Interviewer: The target is a SPOR domain-containing protein from Pyramidobacter, possibly just one domain of it.

Target sequence: MRKSVFLMAVAGVFMGFGWRADHAVKMRKMENVETVTARYVAERAGRKDFFVVDLRGASPGGGQTAAYEVFLTPAQLESSEAAARLKRAGITSDAEIVLRGGSEEQTAAAAKRLLTLLNWNSLVVKRLATEP

Starting binder sequence: PSEAEIEYYRDLAIVFIAFAYFLRVLRYLIKKFLEGEDLDEVVKEEKEKAIKKAEELYDDPYERKIFIEEVEENMDTVLALYRFYKQ

Folding the sequences together gives this model.
Amino acid sequence: MRKSVFLMAVAGVFMGFGWRADHAVKMRKMENVETVTARYVAERAGRKDFFVVDLRGASPGGGQTAAYEVFLTPAQLESSEAAARLKRAGITSDAEIVLRGGSEEQTAAAAKRLLTLLNWNSLVVKRLATEP
Amino acid sequence: PSEAEIEYYRDLAIVFIAFAYFLRVLRYLIKKFLEGEDLDEVVKEEKEKAIKKAEELYDDPYERKIFIEEVEENMDTVLALYRFYKQ
């Protein structure tokens, strides 16, 4: 393999660093999504631009759901329909989203997916602490 | 600006400083590559130096972590391309 191919590959990978820096910062934040309490959610429930995304895909026990609650399994969130479902729920790029009902791994993956779907805007994503 | 925006710009500034540091390392790595040296060993030494540089630049462990991770990820990218080239 010629040395020039290596050098061109290095140059190409680091081209556009500014965009990649923005991506890297946001993706790092999604690895360690901030944990909040049920009280945090209760204080913000019903506010414009505040939503809870429940990764279980349905209300536990089939109970009533609030307008700020959106139910999306990890599979639904990865689907091509995810963006349309978020838009129908009223979730914009300025929304604060609290993820609920997933494992740590599912929550990180969901947070990264939401960041991608909402086009790298200033999205504030947190997770609801698991109750004992 | 919101608290989230402040954190974003702080972290972004660190990433840009880390990239500026990495560009000097990259110049050195390219030199060593052209001299025929083993970049696996060179990068190992340069990672140790990057940790010391982070300690010089930042007192906050979180800020040090961002700097170190950025420099090391970029060095590992160069190593991945180098290992592919060697095949």

Designer: All structures and binding outcomes here are computational predictions, and none has been measured.

Interviewer: The first trial is F19R+N74E in the binder. What happens?

Designer: The predicted effect is negative. The binder's F19 lies against the target's F14 and F17, and its N74 also touches that F14. Two charges near aromatic rings could be costly, but the variant cannot be placed reliably on the target, so that is only an inference. The starting design remains the template, the best so far.

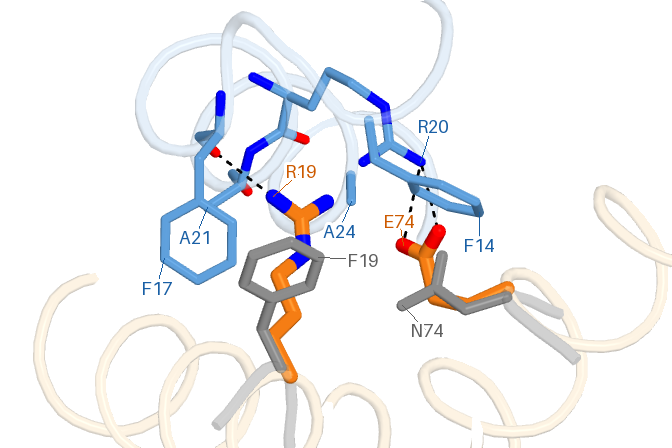
F19R+N74E near the target's F14, F17 and R20, with old side chains gray, new ones orange and target residues blue. Throughout, dashed lines are the polar contacts of just the one model drawn; only those that persist from model to model count as bonds in the text.

Interviewer: What about F19L+E70I+Y85M?

Designer: That is predicted to be deleterious, with no dependable binding position. It removes the binder's aromatic ring at 19, the salt bridge from E70 to the target's R28, and the tyrosine covering the target's M1, R2, K3 and F6. The replacements are all hydrophobic, but none offers a flat ring or a charge.

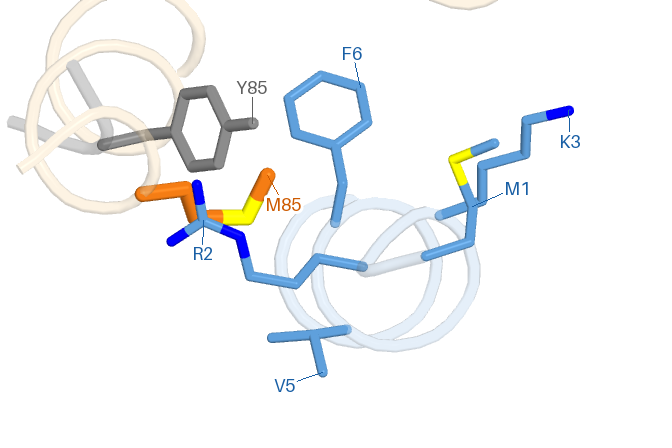
Y85M beside the target's M1, R2, K3 and F6.

Interviewer: And E7K+L39M+V78A?

Designer: A predicted loss, and the placement is uncertain. The binder's E7 pairs with the target's K29, where a lysine would face its own charge. Alanine offers the target's F14 less surface than valine does, while the binder's L39 only grazes the target's F6. Any of these could contribute.

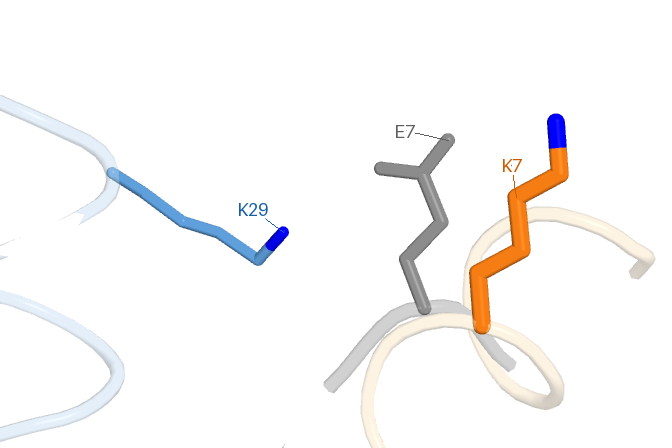
E7K with the target's K29.

Interviewer: How does E7S+F16N+N74E fare?

Designer: It gives a large predicted gain and becomes the template. The binder's E74 keeps the contact with the target's F14, adds F17 and forms a salt bridge with R20. At binder position 7, serine hydrogen-bonds to the target's K29 in place of the salt bridge. N16 merely brushes the target's F17 and A21, where phenylalanine made fuller contact. Elsewhere, the binder's E3 reaches the target's V124 and K126.

The new charge pairs plausibly help, but N74E also appears in the first trial's loss, so I can't credit it alone.

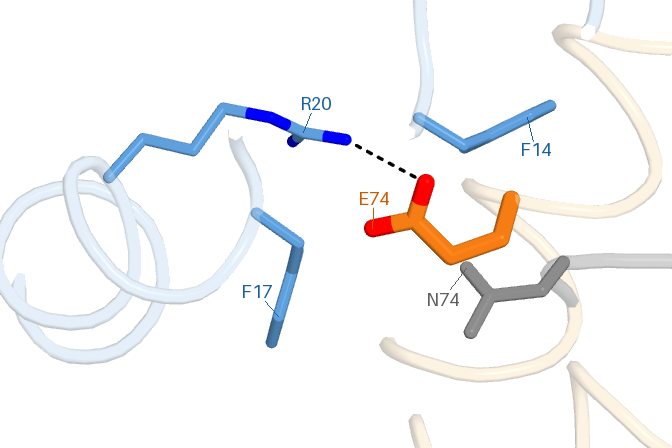
N74E among the target's F14, F17 and R20.

Interviewer: From that template, what does S7R+V15I do?

Designer: The predicted effect is strongly negative, and no trustworthy complex emerges. Arginine replaces the serine bonded to the target's K29, so repulsion is plausible, as with lysine earlier. The binder's V15 sits against the target's F17 and V25, where a larger side chain might crowd the fit.

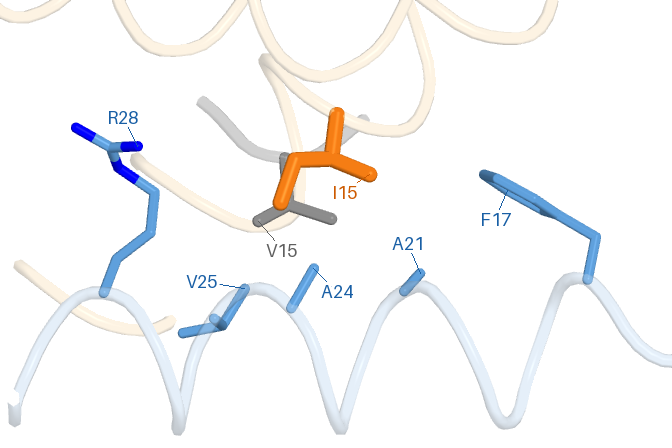
V15I near the target's F17, A21 and V25.

Interviewer: Next is R10L+I66V+E70M.

Designer: A large predicted loss. The binder's R10, though close to the target's positive K29, forms a salt bridge with its E34; leucine makes no lasting contact. M70 still touches the target's F17 but cannot pair with R28. V66 keeps the target's R28 and lets go of N32. The binder's E3 loses its contacts too. These exposed charges appear to need charged partners.

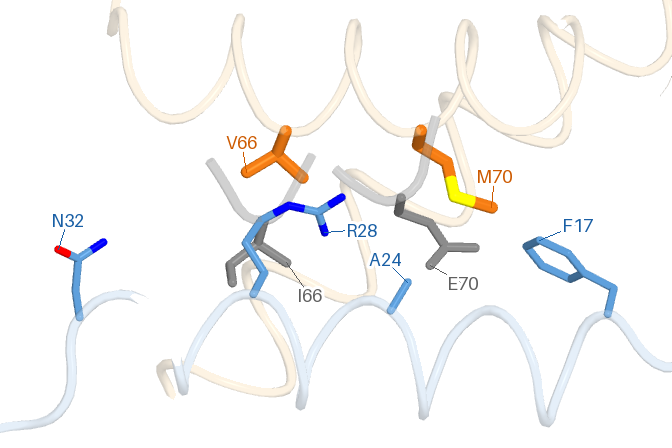
E70M and I66V with the target's F17, R28 and N32.

Interviewer: What comes of F22E+F33A+K65Q?

Designer: This is predicted to be strongly deleterious, and the binder shifts on the target. Position 22 leaves the target's F14, with the glutamate instead touching W19 and hydrogen-bonding to the backbone of R20 and A21. Alanine at 33 keeps only the target's F6, where phenylalanine also covered K3 and L7. Q65 loses a faint contact with the target's N32. The new hydrogen bonds seem poor compensation for two aromatic rings.

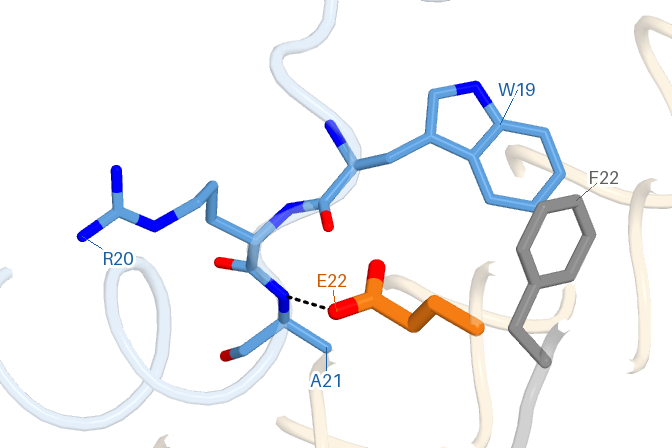
F22E beside the target's W19, R20 and A21.

Interviewer: And Y8L+D11L+F22I?

Designer: The predicted effect is very negative, with the binding position unresolved. In the template, Y8 hydrogen-bonds to the target's D22 and touches V25 and W120, while D11 pairs with the target's K29. Leucines can make neither polar interaction. Isoleucine at 22 also removes the ring facing the target's F14.

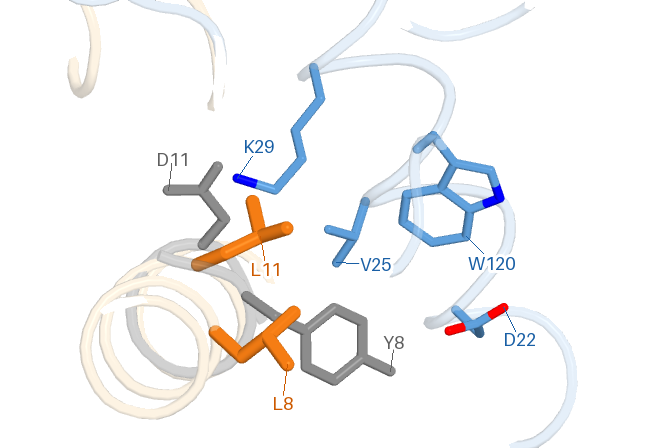
Y8L and D11L near the target's D22, V25, K29 and W120.

Interviewer: What does Y62H+K65E give?

Designer: A large predicted loss, even though the binder's E65 gains a salt bridge with the target's R28. The binder's Y62 spans the target's loop at N32, V33 and E34, whereas histidine only skims R28. The binder's E3 and R10 also lose their salt bridges. One new charge pair probably cannot repay all that.

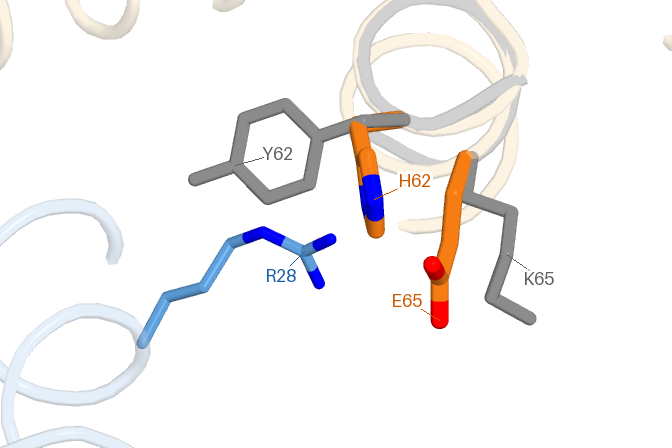
Y62H and K65E with the target's R28.

Interviewer: How about F19R+E73Y?

Designer: The pair is predicted to be beneficial and is carried forward as the template. The binder's R19 leaves the target's F14 and F17 to lie along its W19 and hydrogen-bond to that residue's backbone. Arginine suits this, having a flat positive group that can both face a ring and donate hydrogen bonds. The binder's F22 and L23 now reach the same tryptophan. Y73 trades a salt bridge with the target's R28 for contact with M27, while the binder's S7 and Y8 lose their hydrogen bonds.

F19R is also part of the first trial's loss, so its value may depend on its surroundings, or Y73 may supply the gain.

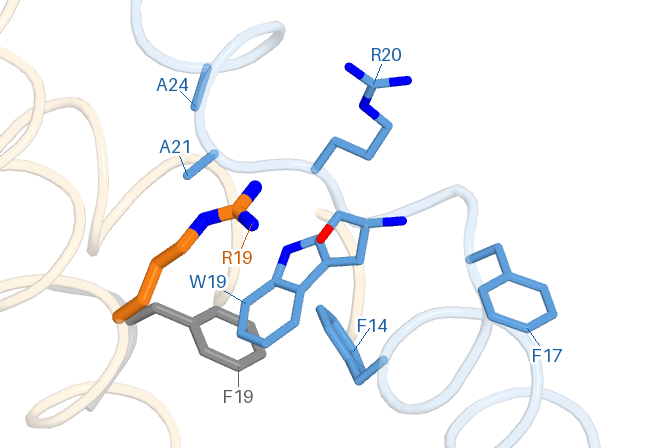
F19R among the target's F14, F17, W19 and R20.

Interviewer: On this template, what happens with F33E+Y62W+K65I?

Designer: The prediction is a large loss. The binder's E33 retains only the target's F6, giving up K3 and L7. Isoleucine at 65 still touches the target's N32 but cannot hydrogen-bond as lysine does. W62 covers the same loop residues as tyrosine, so the contacts point more toward the other two substitutions. New salt bridges from the binder's E3 to the target's R44 and R47 don't rescue it.

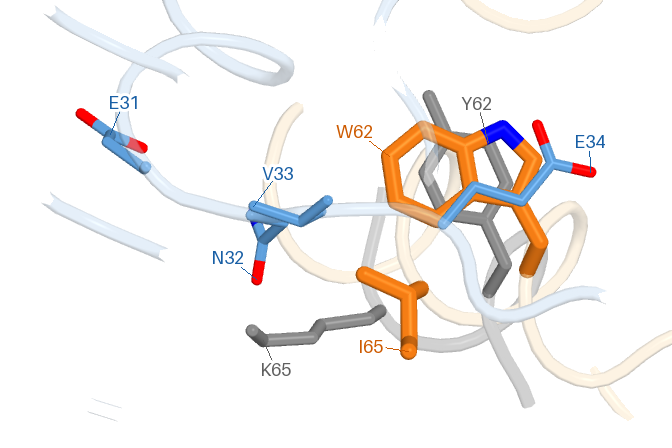
Y62W and K65I along the target's N32, V33 and E34.

Interviewer: What is the effect of E3M+R19E+E70Q?

Designer: It is predicted to be negative. Methionine at 3 avoids the like charge of the target's E96, but loses the salt bridge to K126 and makes only glancing contacts. Q70 reduces the salt bridge with the target's R28 to a hydrogen bond. E19 moves to the target's F17, and the binder's positions 19, 22 and 23 all lose the target's W19. That suggests arginine helps organize the cluster around the tryptophan.

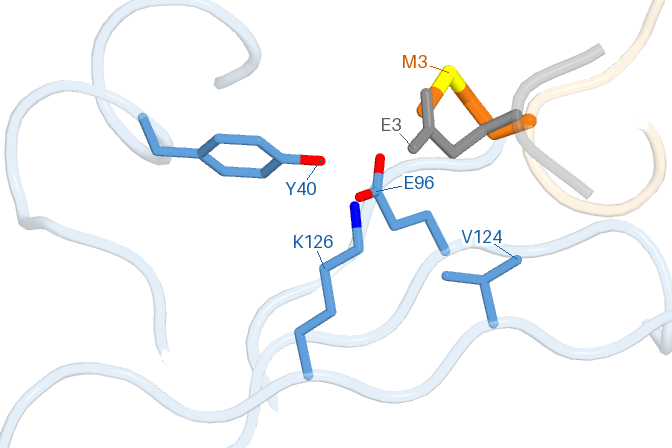
E3M near the target's Y40, E96, V124 and K126.

Interviewer: And E70Q+E74I+Y85D?

Designer: Strongly deleterious in the prediction, which finds no reliable placement. Besides neutralizing the partner of the target's R28, it removes E74, which now touches the target's F14 and hydrogen-bonds to its W19. Aspartate at 85 might seem suited to the target's R2 and K3, but it lacks the broad ring that covers them and F6.

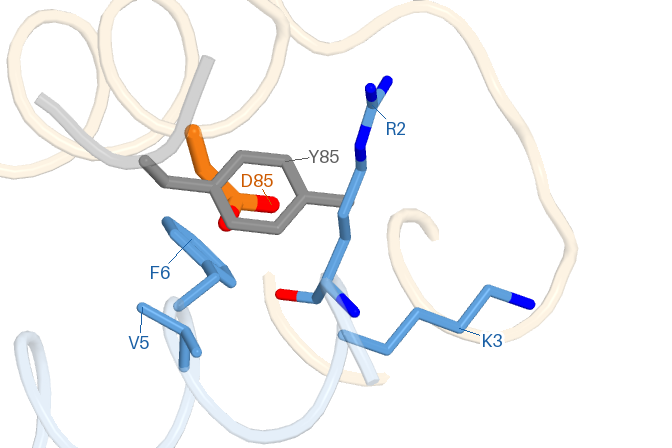
Y85D beside the target's R2, K3 and F6.

Interviewer: Where does E3M+Y8W+R10M land?

Designer: At a large predicted loss, without a credible bound arrangement. The methionines remove the binder's salt bridges to the target's K126 and E34. Tryptophan also adds bulk where the binder's Y8 meets the target's V25, though I can't tell whether that matters.

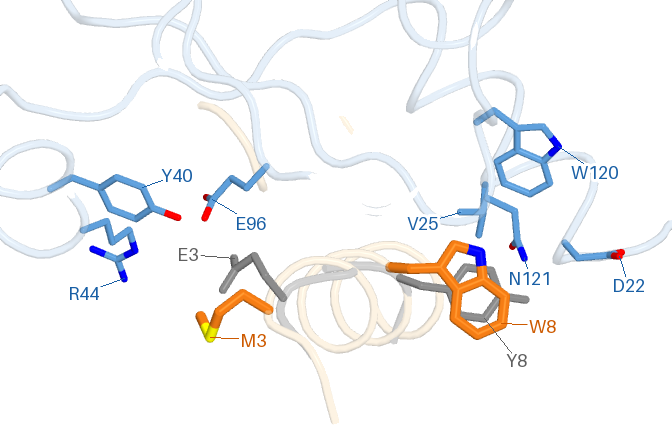
Y8W and E3M with target residues including D22, V25, E96 and W120.

Interviewer: What about A4G+L12V+E70K?

Designer: The predicted effect is sharply negative, and the docking is again uncertain. Lysine at 70 would put a positive charge by the target's R28. The other substitutions shrink side chains touching the target, A4 at its S122 and L12 at its A21 and V25. Glycine and valine also tend to favor helices less than the residues they replace.

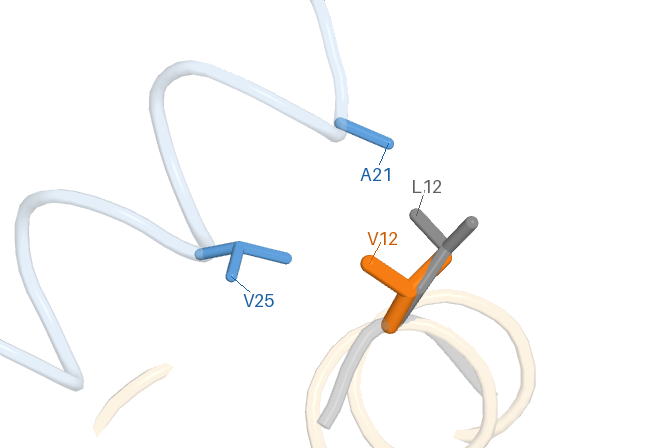
L12V next to the target's A21 and V25.

Interviewer: How does E3Q+F33Y+E74R turn out?

Designer: It brings a large predicted loss, with no well-defined complex. Glutamine cannot keep the salt bridge to the target's K126, and arginine reverses the charge of the residue hydrogen-bonded to the target's W19. F33Y adds only a hydroxyl near the target's F6 and L7, and its own effect can't be separated out.

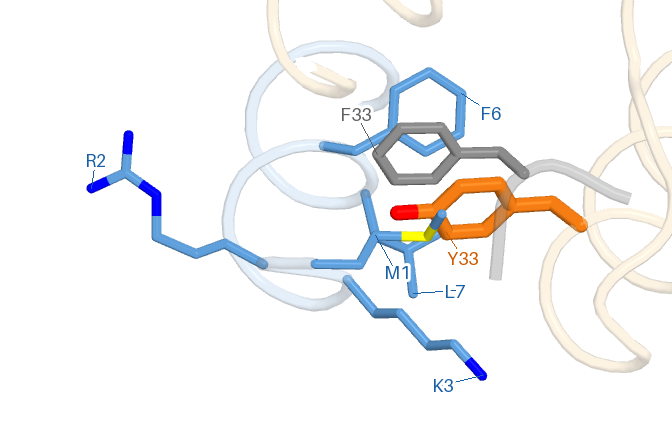
F33Y near the target's K3, F6 and L7.

Interviewer: And F22Y+F33L+L34M?

Designer: That is predicted to be deleterious. The binder's Y22 touches the target's F17 instead of F14 and W19, and the binder's R19 and L23 no longer rest against that tryptophan. L33 reaches only the target's F6, and M34 loses leucine's slight contacts with the target's K3 and L7. Even these conservative substitutions appear to loosen two hydrophobic patches.

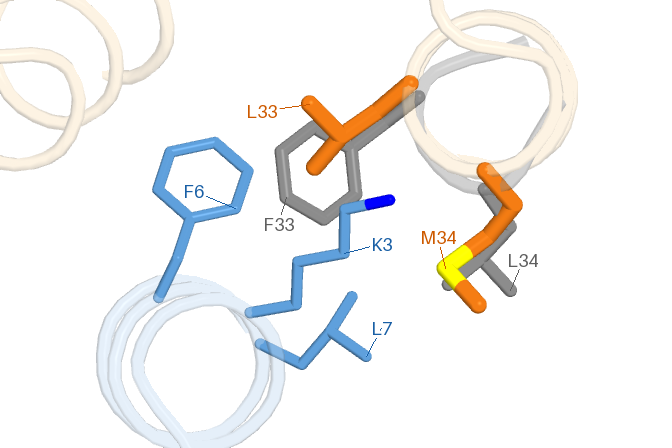
F33L and L34M with the target's K3, F6 and L7.

Interviewer: What does E70F+E74S do?

Designer: It causes a large predicted loss, and the binder's location is unclear. Phenylalanine cannot form a salt bridge with the target's R28. Serine can hydrogen-bond, but may be too short to reach the target's W19 and cover F14 as glutamate does.

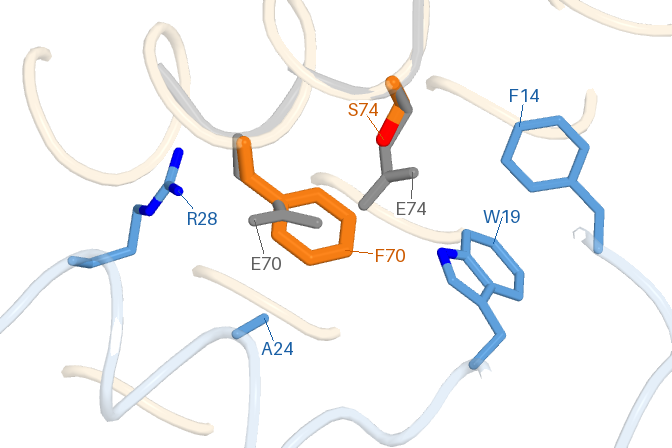
E74S and E70F near the target's F14, W19 and R28.

Interviewer: Which design is best overall?

Designer: The template carrying E7S+F16N+F19R+E73Y+N74E. It shows a large predicted gain over the start, and its interface is modelled with confidence.

Its sequence is: PSEAEISYYRDLAIVNIARAYFLRVLRYLIKKFLEGEDLDEVVKEEKEKAIKKAEELYDDPYERKIFIEEVEYEMDTVLALYRFYKQ

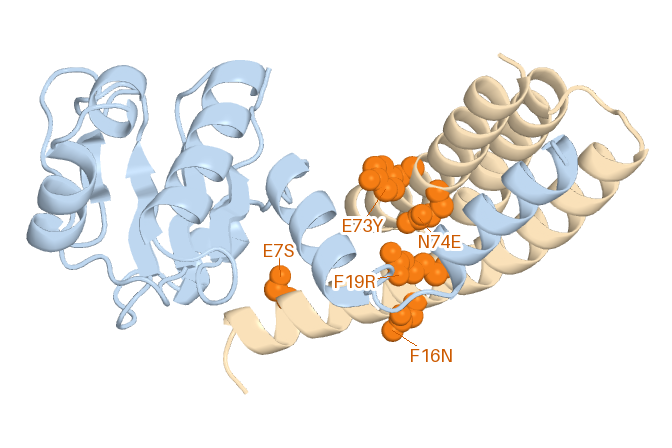
The final complex, with the target pale blue, the binder pale orange and side chains that differ from the start as orange spheres.

Interviewer: So what does this target want from a binder?

Designer: The predictions favor broad hydrophobic coverage of the target's helical face from F6 to F14. The binder supplies it with aromatics at F22, F33, Y82 and Y85, supported by L26, I30, V78 and L81. Around the target's W19, they favor the binder's R19 and E74 for hydrogen bonding, with F22 and L23 alongside. The binder's L12 and V15 provide aliphatic contact with the target's A21 and V25, and its Y62 and Y73 cover the target's N32 to E34 loop and M27, respectively.

They also favor matched charges: the binder's E70 with the target's R28, E3 with K126, and R10 with E34. Every trial replacing E70 or F33 is a predicted loss, although substitutions always come in groups, so no single position's role is proven. The predictions argue against positive charges facing the target's R28 or K29, against swapping those paired charges for hydrophobic side chains, and against shrinking or adding charge to the aromatics at binder positions 22, 33 and 85.